# Fitting a minibinder to a bacterial nucleotidyltransferase domain

How can one small protein satisfy a surface that is partly oily and partly charged? This site, on a bacterial nucleotidyltransferase domain-containing protein, mixes aliphatic and aromatic side chains with acids and arginines. A binder must cover nonpolar surface without stranding charges away from water.

Target: MVDATVMSAIRAYLDQVREAGIHVSRAVLFGSHARGQGGPDSDIDLVVIAPEFDPRPDRELVRRLWRVRATSDSRIEPIAAGVRQWEREDGSALLELARREGVEVG

Starting binder: SSIERLVRALERRDKRKPLEDFDYEYLLFRIEFDMEEAEAELEEADDDDDTTARLTRRLRKLRSMYRLVERAYERAKRRRRRQ

The two are predicted to dock like this:
């Protein structure tokens, strides 16, 4: 069960990411908040899936994800993933953890 | 720190599913970003000895983690070349 305030924070963050020019198609919350075990100081581990990150996330775009959190919710720990990258299940331990344990949001 | 938790979570999985290039590159970027932020904060710190000591400790930990992840990545690349 994901806390409603965490979901609201994620949605606000994703709106700001979209305003910054990244076409977010999906987002996946994982970690303690996805399991309903996050506290108020727990990080919000979030995969942000967008076509601009294919075939690999450009460094400038990844920095943009990180800058947006400063004006939304600094607990958010974004991971940039491409749409095709997410769908191919490319063997990344980090993305596989998110696929296995994550909750789609957004 | 979320970096420390993610590194530990990924390390626990290393025994069954090794990290890929994406995982290492994410971790190195994240640690580098935090080092840059901490360095900038330290350069702009006033005469607050507690803040300076905290940032110095944080930078030391971040540098140690960076080297650990960097060495793990180099080992993974060497393993692929042997196979």
């Amino acid at each position: 069960m994901v806390d409603a305030t965490v979901m609201s924070a994620i949605r606000a963050y994703l709106d700001q990411v979209r305003e910054a020019g990244i076409h977010v198609s999906r987002a996946v919350l994982f970690g303690s908040h996805a399991r309903g075990q996050g506290g108020p100081d727990s990080d919000i581990d979030l995969v942000v899936i967008a076509p601009e990150f294919d075939p690999r996330p450009d460094r400038e775009l990844v920095r943009r994800l990180w800058r947006v959190r400063a004006t939304s919710d600094s607990r958010i720990e974004p991971i940039a993933a491409g749409v095709r990258q997410w769908e191919r299940e490319d063997g990344s331990a980090l993305l596989e953890l998110a696929r296995r344990e994550g909750v789609e949001v957004g | 720190s979320s970096i420390e938790r993610l590194v530990r979570a990924l390390e626990r999985r290393d025994k069954r599913k090794p990290l890929e290039d994406f995982d290492y590159e994410y971790l190195l970027f994240r640690i580098e970003f935090d080092m840059e932020e901490a360095e900038a904060e330290l350069e702009e710190a006033d005469d607050d000895d507690d803040t300076t000591a905290r940032l110095t400790r944080r930078l030391r930990k971040l540098r140690s983690m960076y080297r650990l992840v960097e060495r793990a990545y180099e080992r993974a690349k060497r393993r692929r070349r042997r196979q």

All structures and binding outcomes here are computed, and none has been tested by experiment. Each mutant is built from the best design so far, the incumbent, and compared with it. Replaced residues belong to the binder, and the partners they contact belong to the target.

## R13K, F22M and E36S

R13 lies near the like-charged R100, F22 rests against P57, I79, Q85, S92 and L95, and E36 pairs with R63. Is this mutant a predicted gain, loss or neutral change?

A loss. K13 and S36 hold no steady contacts, and M22 keeps only Q85. Reduced packing and the missing salt bridge could both contribute.

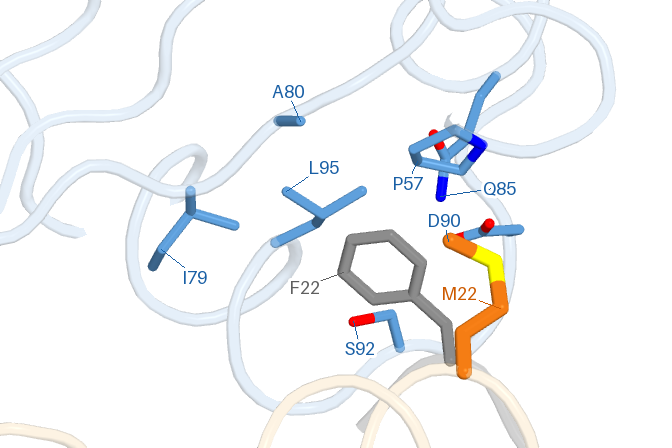
F22M near target P57, I79, Q85 and L95, with the old side chain gray, the new orange and the target's residues blue. Only one of the repeated predictions is pictured each time, with dashes for its possible hydrogen bonds; the text follows the consensus of the predictions, so the two can differ.

## F22L, D23L and Y26F

Beside F22, the binder's D23 hydrogen-bonds to S92 and the backbone of A93 and L94, while Y26 lies against I79 and L94. Do these replacements strengthen, weaken or preserve modelled binding?

They weaken it greatly, and no reliable pose emerges. Leucine cannot make aspartate's hydrogen bonds, a plausible cause, though D23L is not tested alone.

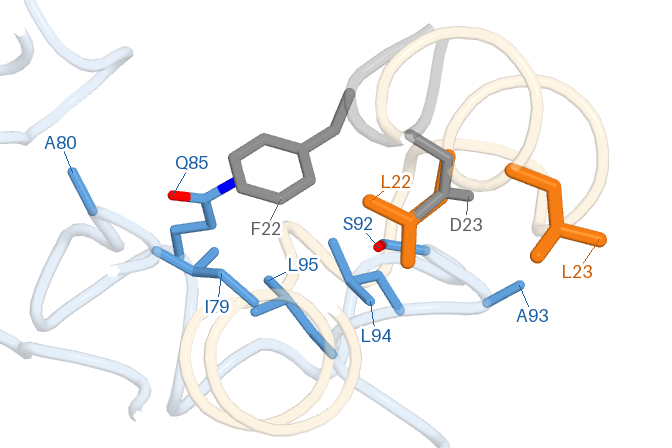
F22L and D23L, laid onto the earlier pose, near target I79, S92, A93 and L94.

## L6W, R13L and F22Y

L6 grazes D45 and L94, R13 sits near R100, and F22 covers the patch around I79. Is this mutant predicted to bind better?

No, about the same. W6 reaches the target's F30, L94 and L97, while L13 brushes A93. Y22 hydrogen-bonds to the A80 backbone but leaves I79 and S92, so gains and losses may cancel.

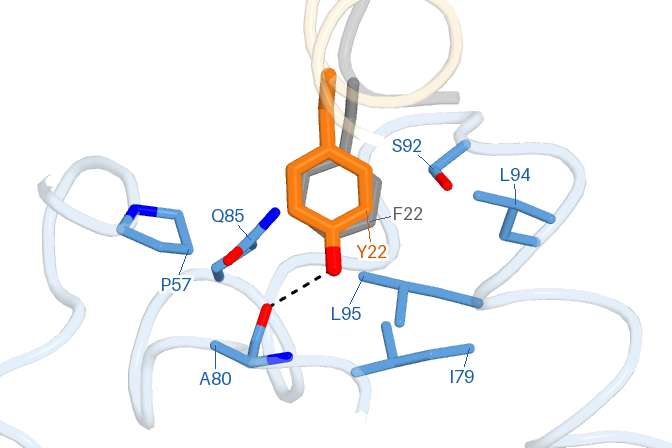
F22Y near target P57, A80, Q85 and L95.

## S1M

The binder's first residue only skims D43. Gain, loss or neutral for predicted binding?

A gain, and S1M is carried forward. M1 hydrogen-bonds to D43 through its backbone. Serine has the same backbone, so methionine may help by shifting the terminus.

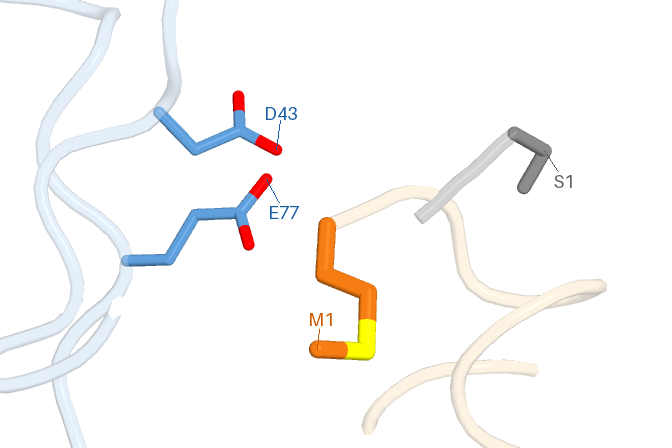
S1M near target D43 and E77, with the old binder laid onto the new pose.

## A9Y, E20L and F29Q

A9 has no steady partner, E20 lies against G91 and S92, and F29 covers V62, R63 and W66. What is the best estimate for binding: stronger, weaker or preserved?

Stronger, by this estimate, and all three stay. Y9 packs against L97 and hydrogen-bonds to R100, L20 adds D90, and Q29 merely grazes V62. The binder's R30 gains salt bridges to D43 and D45, though M1 loses its hydrogen bond. The tyrosine's reach and the removal of an acid near D90 may both help.

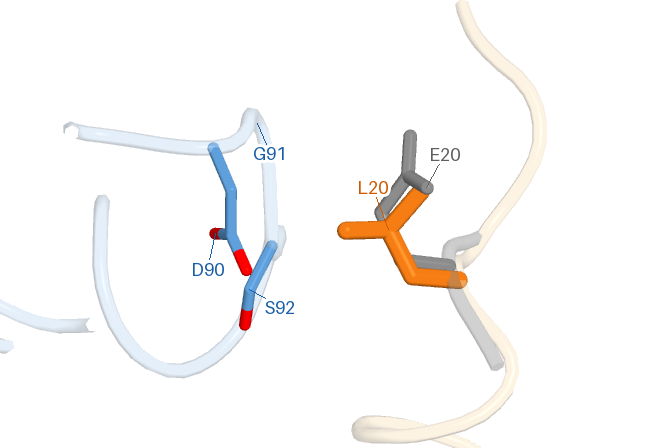
E20L beside target D90, G91 and S92.

## F22V

F22 now touches I79, Q85 and L95. Does valine improve modelled binding?

No, it makes little difference. V22 touches R56 instead, while the binder's M1 and L10 recover contacts with D43 and L94. Those adjustments may offset the missing ring.

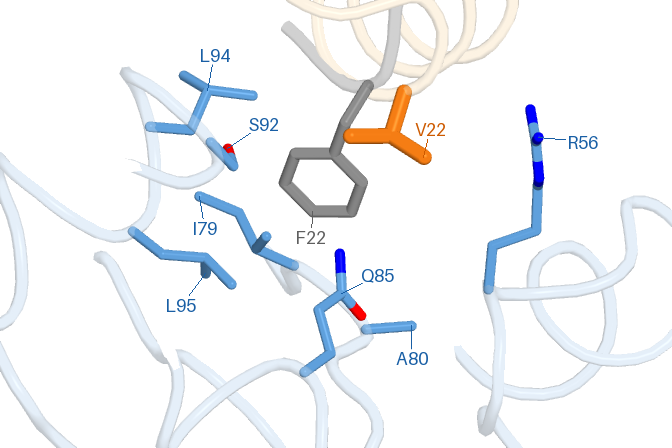
F22V near target R56, I79, Q85 and L95.

## Q29D

Q29 has only a glancing contact with V62. Should aspartate count as a predicted gain, loss or neutral change?

Neutral, so Q29 stays. D29 forms a salt bridge with R59, but an exposed ion pair may barely repay the water it displaces.

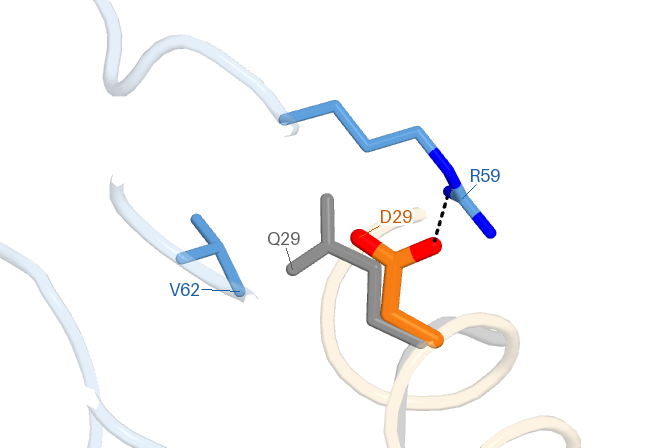
Q29D near target R59 and V62.

## R13G

R13, in the binder's first helix, pairs with E96 while lying near R100. Is glycine expected to strengthen, weaken or preserve binding?

It is expected to weaken it. G13 has no steady contact. Since leucine was tolerated here in an earlier combination, glycine's tendency to loosen helices may matter alongside the lost salt bridge.

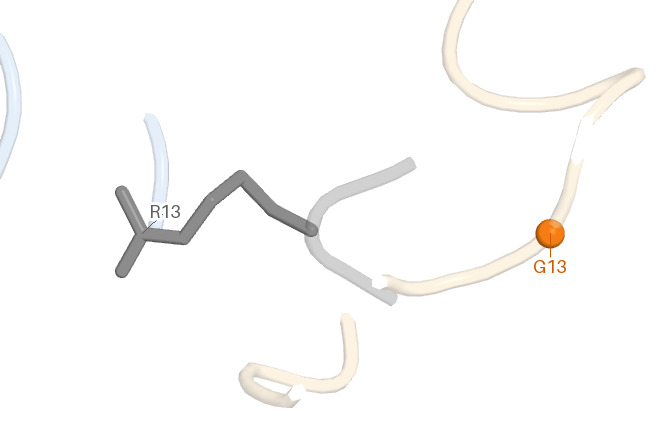
R13G, with the old binder laid onto the new pose and no target residue close enough to draw.

## K17L, L20I and Y26W

In the binder's loop, K17 pairs with E96 and L20 covers D90, G91 and S92. Y26 meets I79 and L94. Does this make a better binder in the model?

No, a far worse one. L17 trades the salt bridge for A93, I20 keeps the same partners, and W26 adds a hydrogen bond to the P78 backbone. The binder's Y9 loses L97 and R100, suggesting that the first helix shifts.

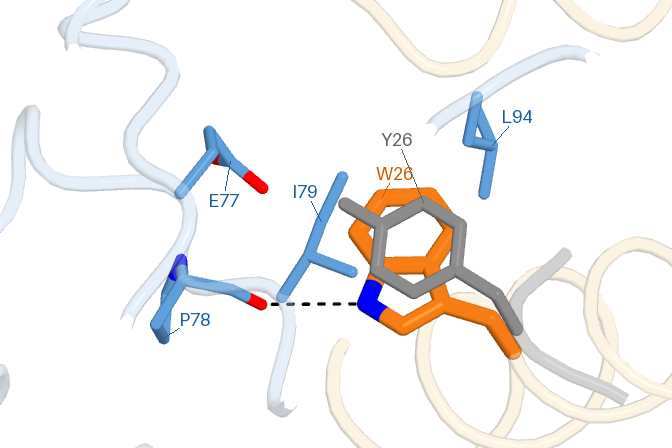
Y26W near target E77, P78, I79 and L94.

## F22K

The F22 ring sits against I79, Q85 and L95. Is lysine a gain, a loss or neutral in the prediction?

A large loss. K22 abandons those partners for S92 and a salt bridge with D90. Given that valine was tolerated, the likely trouble is a charge beside a largely nonpolar patch.

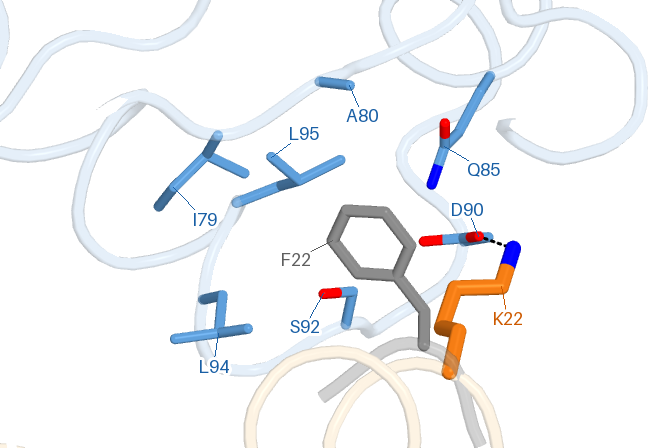
F22K near target I79, Q85, D90 and L95.

## F33I

F33, on the binder's second helix, spans V62, R63 and W66. Would isoleucine strengthen, weaken or preserve computed binding?

Preserve it, by this estimate. I33 keeps R63 and W66, which suggests the ring is dispensable. The incumbent stands.

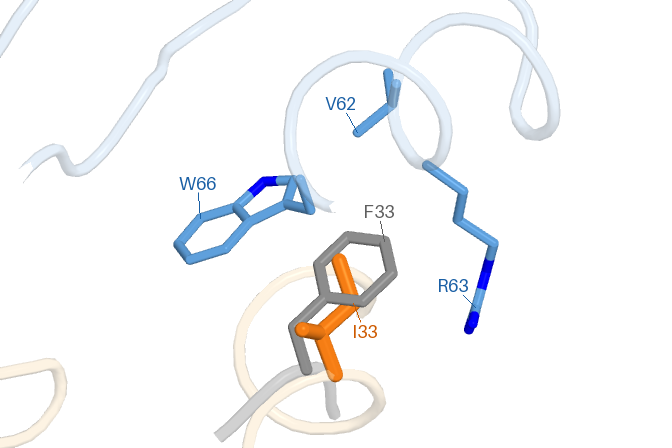
F33I near target V62, R63 and W66.

## F33N

The same ring over V62, R63 and W66 now gives way to a small amide. Is the result predicted to bind better?

Yes, and it becomes the incumbent. N33 touches only W66, while the binder's R13, F22 and Q29 gain A93, A80 and V62 respectively. A compact polar residue may let the helices settle, although the local contacts alone do not explain the gain.

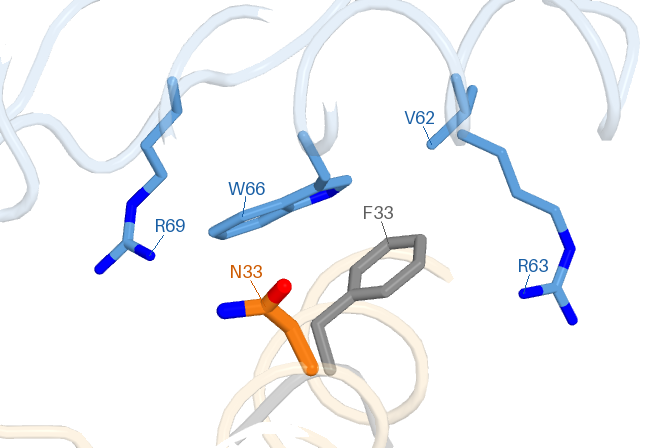
F33N near target V62, R63, W66 and R69.

## L20Y, R30Q and N33S

L20 covers the D90–S92 loop, R30 pairs with D43 and E77, and both R30 and N33 touch W66. Predicted gain, loss or neutral?

A large loss, with no trustworthy pose. Glutamine cannot balance the target's acids as arginine does, making R30Q a suspect, but the other replacements may share the blame.

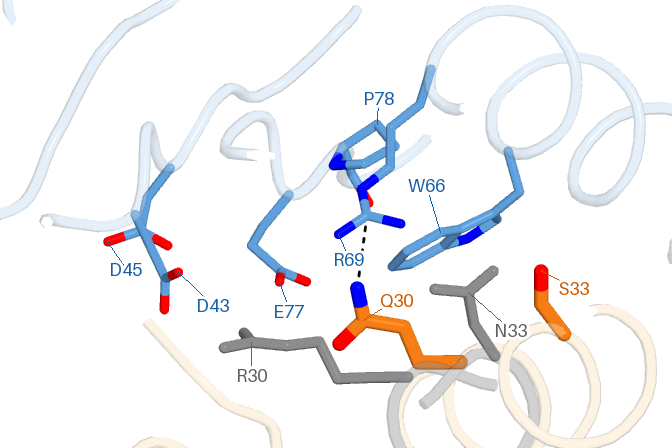
R30Q and N33S near target D43, D45, W66 and E77.

## K17H, F22M and N33K

K17 currently lacks a steady partner, F22 meets I79, A80, Q85 and L95, and N33 touches W66. Is binding estimated to strengthen, weaken or hold?

To weaken. H17 finds no partner, and M22 touches just S92 and L95. K33 pairs with E77 but approaches the positive R69. Thinner packing and repulsion are both plausible costs.

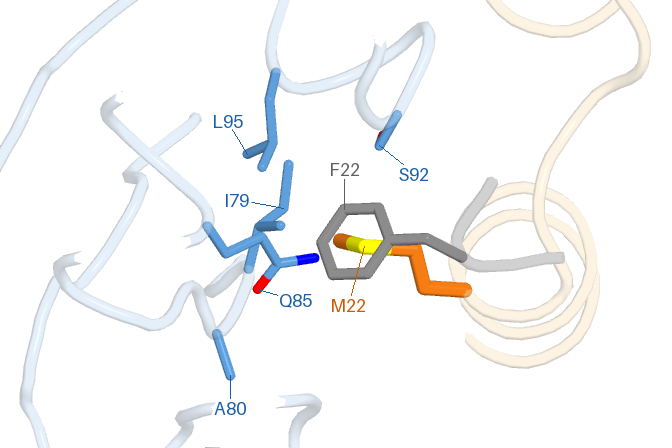
F22M near target I79, Q85, S92 and L95.

## Q29D, E37D and R82A

Q29 rests on V62, E37 pairs with R69, and R82, in the binder's third helix, has no steady target contact. Does this mutant improve predicted binding?

Yes, and all three are kept. D29 pairs with R59 and touches W66, D37 retains R69, and A82 remains unengaged. The binder's F22 also regains P57 and S92. Q29D alone was neutral earlier, so the gain may depend on its companions or on N33.

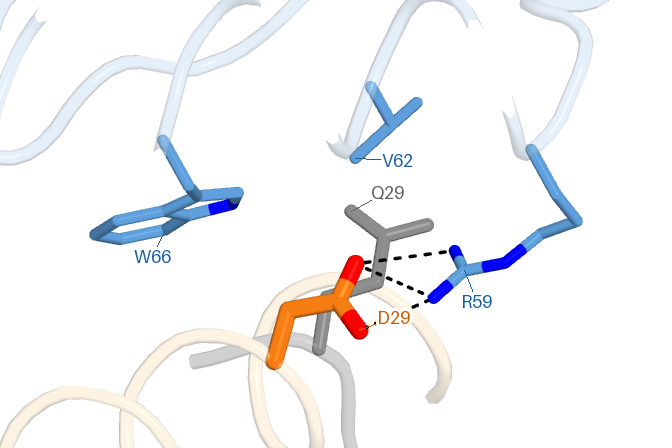
Q29D near target R59, V62 and W66.

## L20I, D29E and N33H

L20 lies along the D90–S92 loop, D29 pairs with R59, and D29 and N33 both touch W66. Does the model call this a gain, a loss or neutral?

Neutral, so the incumbent stays. I20 and H33 keep the same partners, while E29 gives up R59 for V62 and a hydrogen bond to W66, apparently an even exchange.

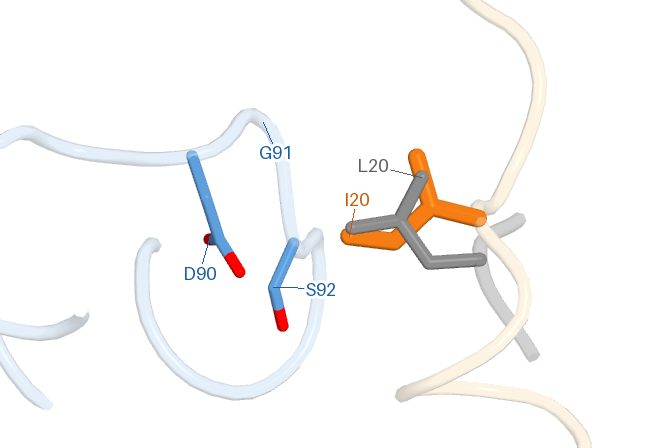
L20I beside target D90, G91 and S92.

## L10F, K17E and L20F

L10 touches A93, K17 brushes G91, and L20 covers D90, G91 and S92. Do these replacements strengthen, weaken or preserve predicted binding?

They weaken it sharply. F10 adds L94, E17 holds no partner, and F20 loses S92. The binder's L6 and Y9 lose their hold on L94, L97 and R100, perhaps because the added bulk displaces the first helix.

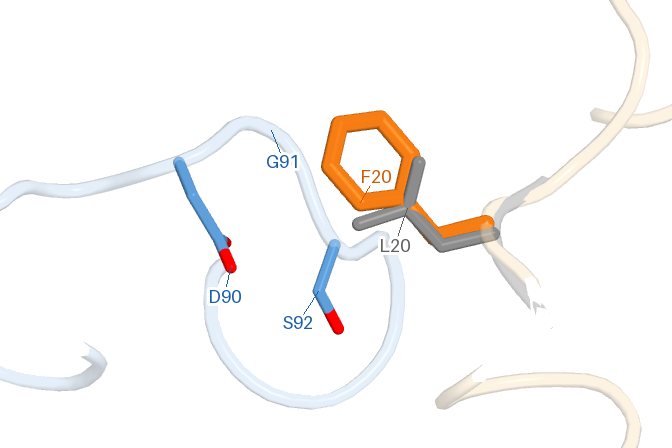
L20F beside target D90, G91 and S92.

## What this target wants

The best design carries S1M, A9Y, E20L, F29D, F33N, E37D and R82A. It is predicted to bind far better than the start, with a confidently modelled interface.

Final binder: MSIERLVRYLERRDKRKPLLDFDYEYLLDRIENDMEDAEAELEEADDDDDTTARLTRRLRKLRSMYRLVERAYERAKRRRRAQ

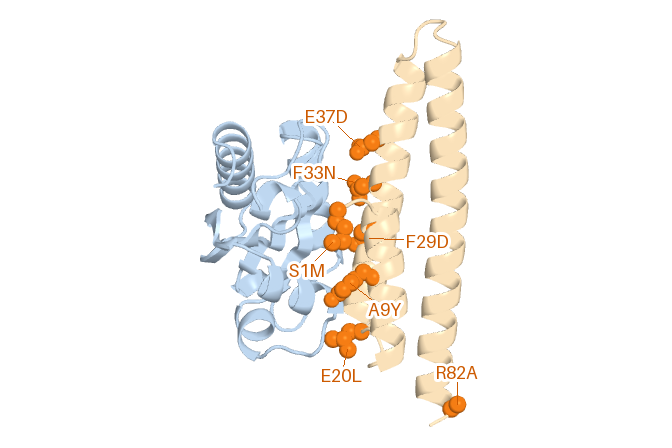
The final complex, with the target pale blue, the binder pale orange and side chains that differ from the start as orange spheres.

The predictions favor an uncharged, hydrophobic residue at binder position 22 and tyrosine at 26, facing the target's I79, L94 and L95. They favor keeping the binder's D23 for hydrogen bonds to the target's S92–L94 segment, and its R30 for the acids D43, D45 and E77, though neither was replaced alone.

Along the first helix, the favored design has methionine at 1, tyrosine at 9 reaching the target's L97 and R100, and arginine at 13 facing E96. An aliphatic residue suits loop position 20. Beside the target's W66, small polar residues at binder positions 29 and 33 serve well, while acids at 25, 29 and 37 meet the target's R56, R59 and R69.

The predictions argue against lysine at binder position 22 and glycine at 13. Less certainly, they disfavor larger rings at 10, 20 and 26, which appear only in combinations. A new salt bridge alone does not guarantee a predicted gain.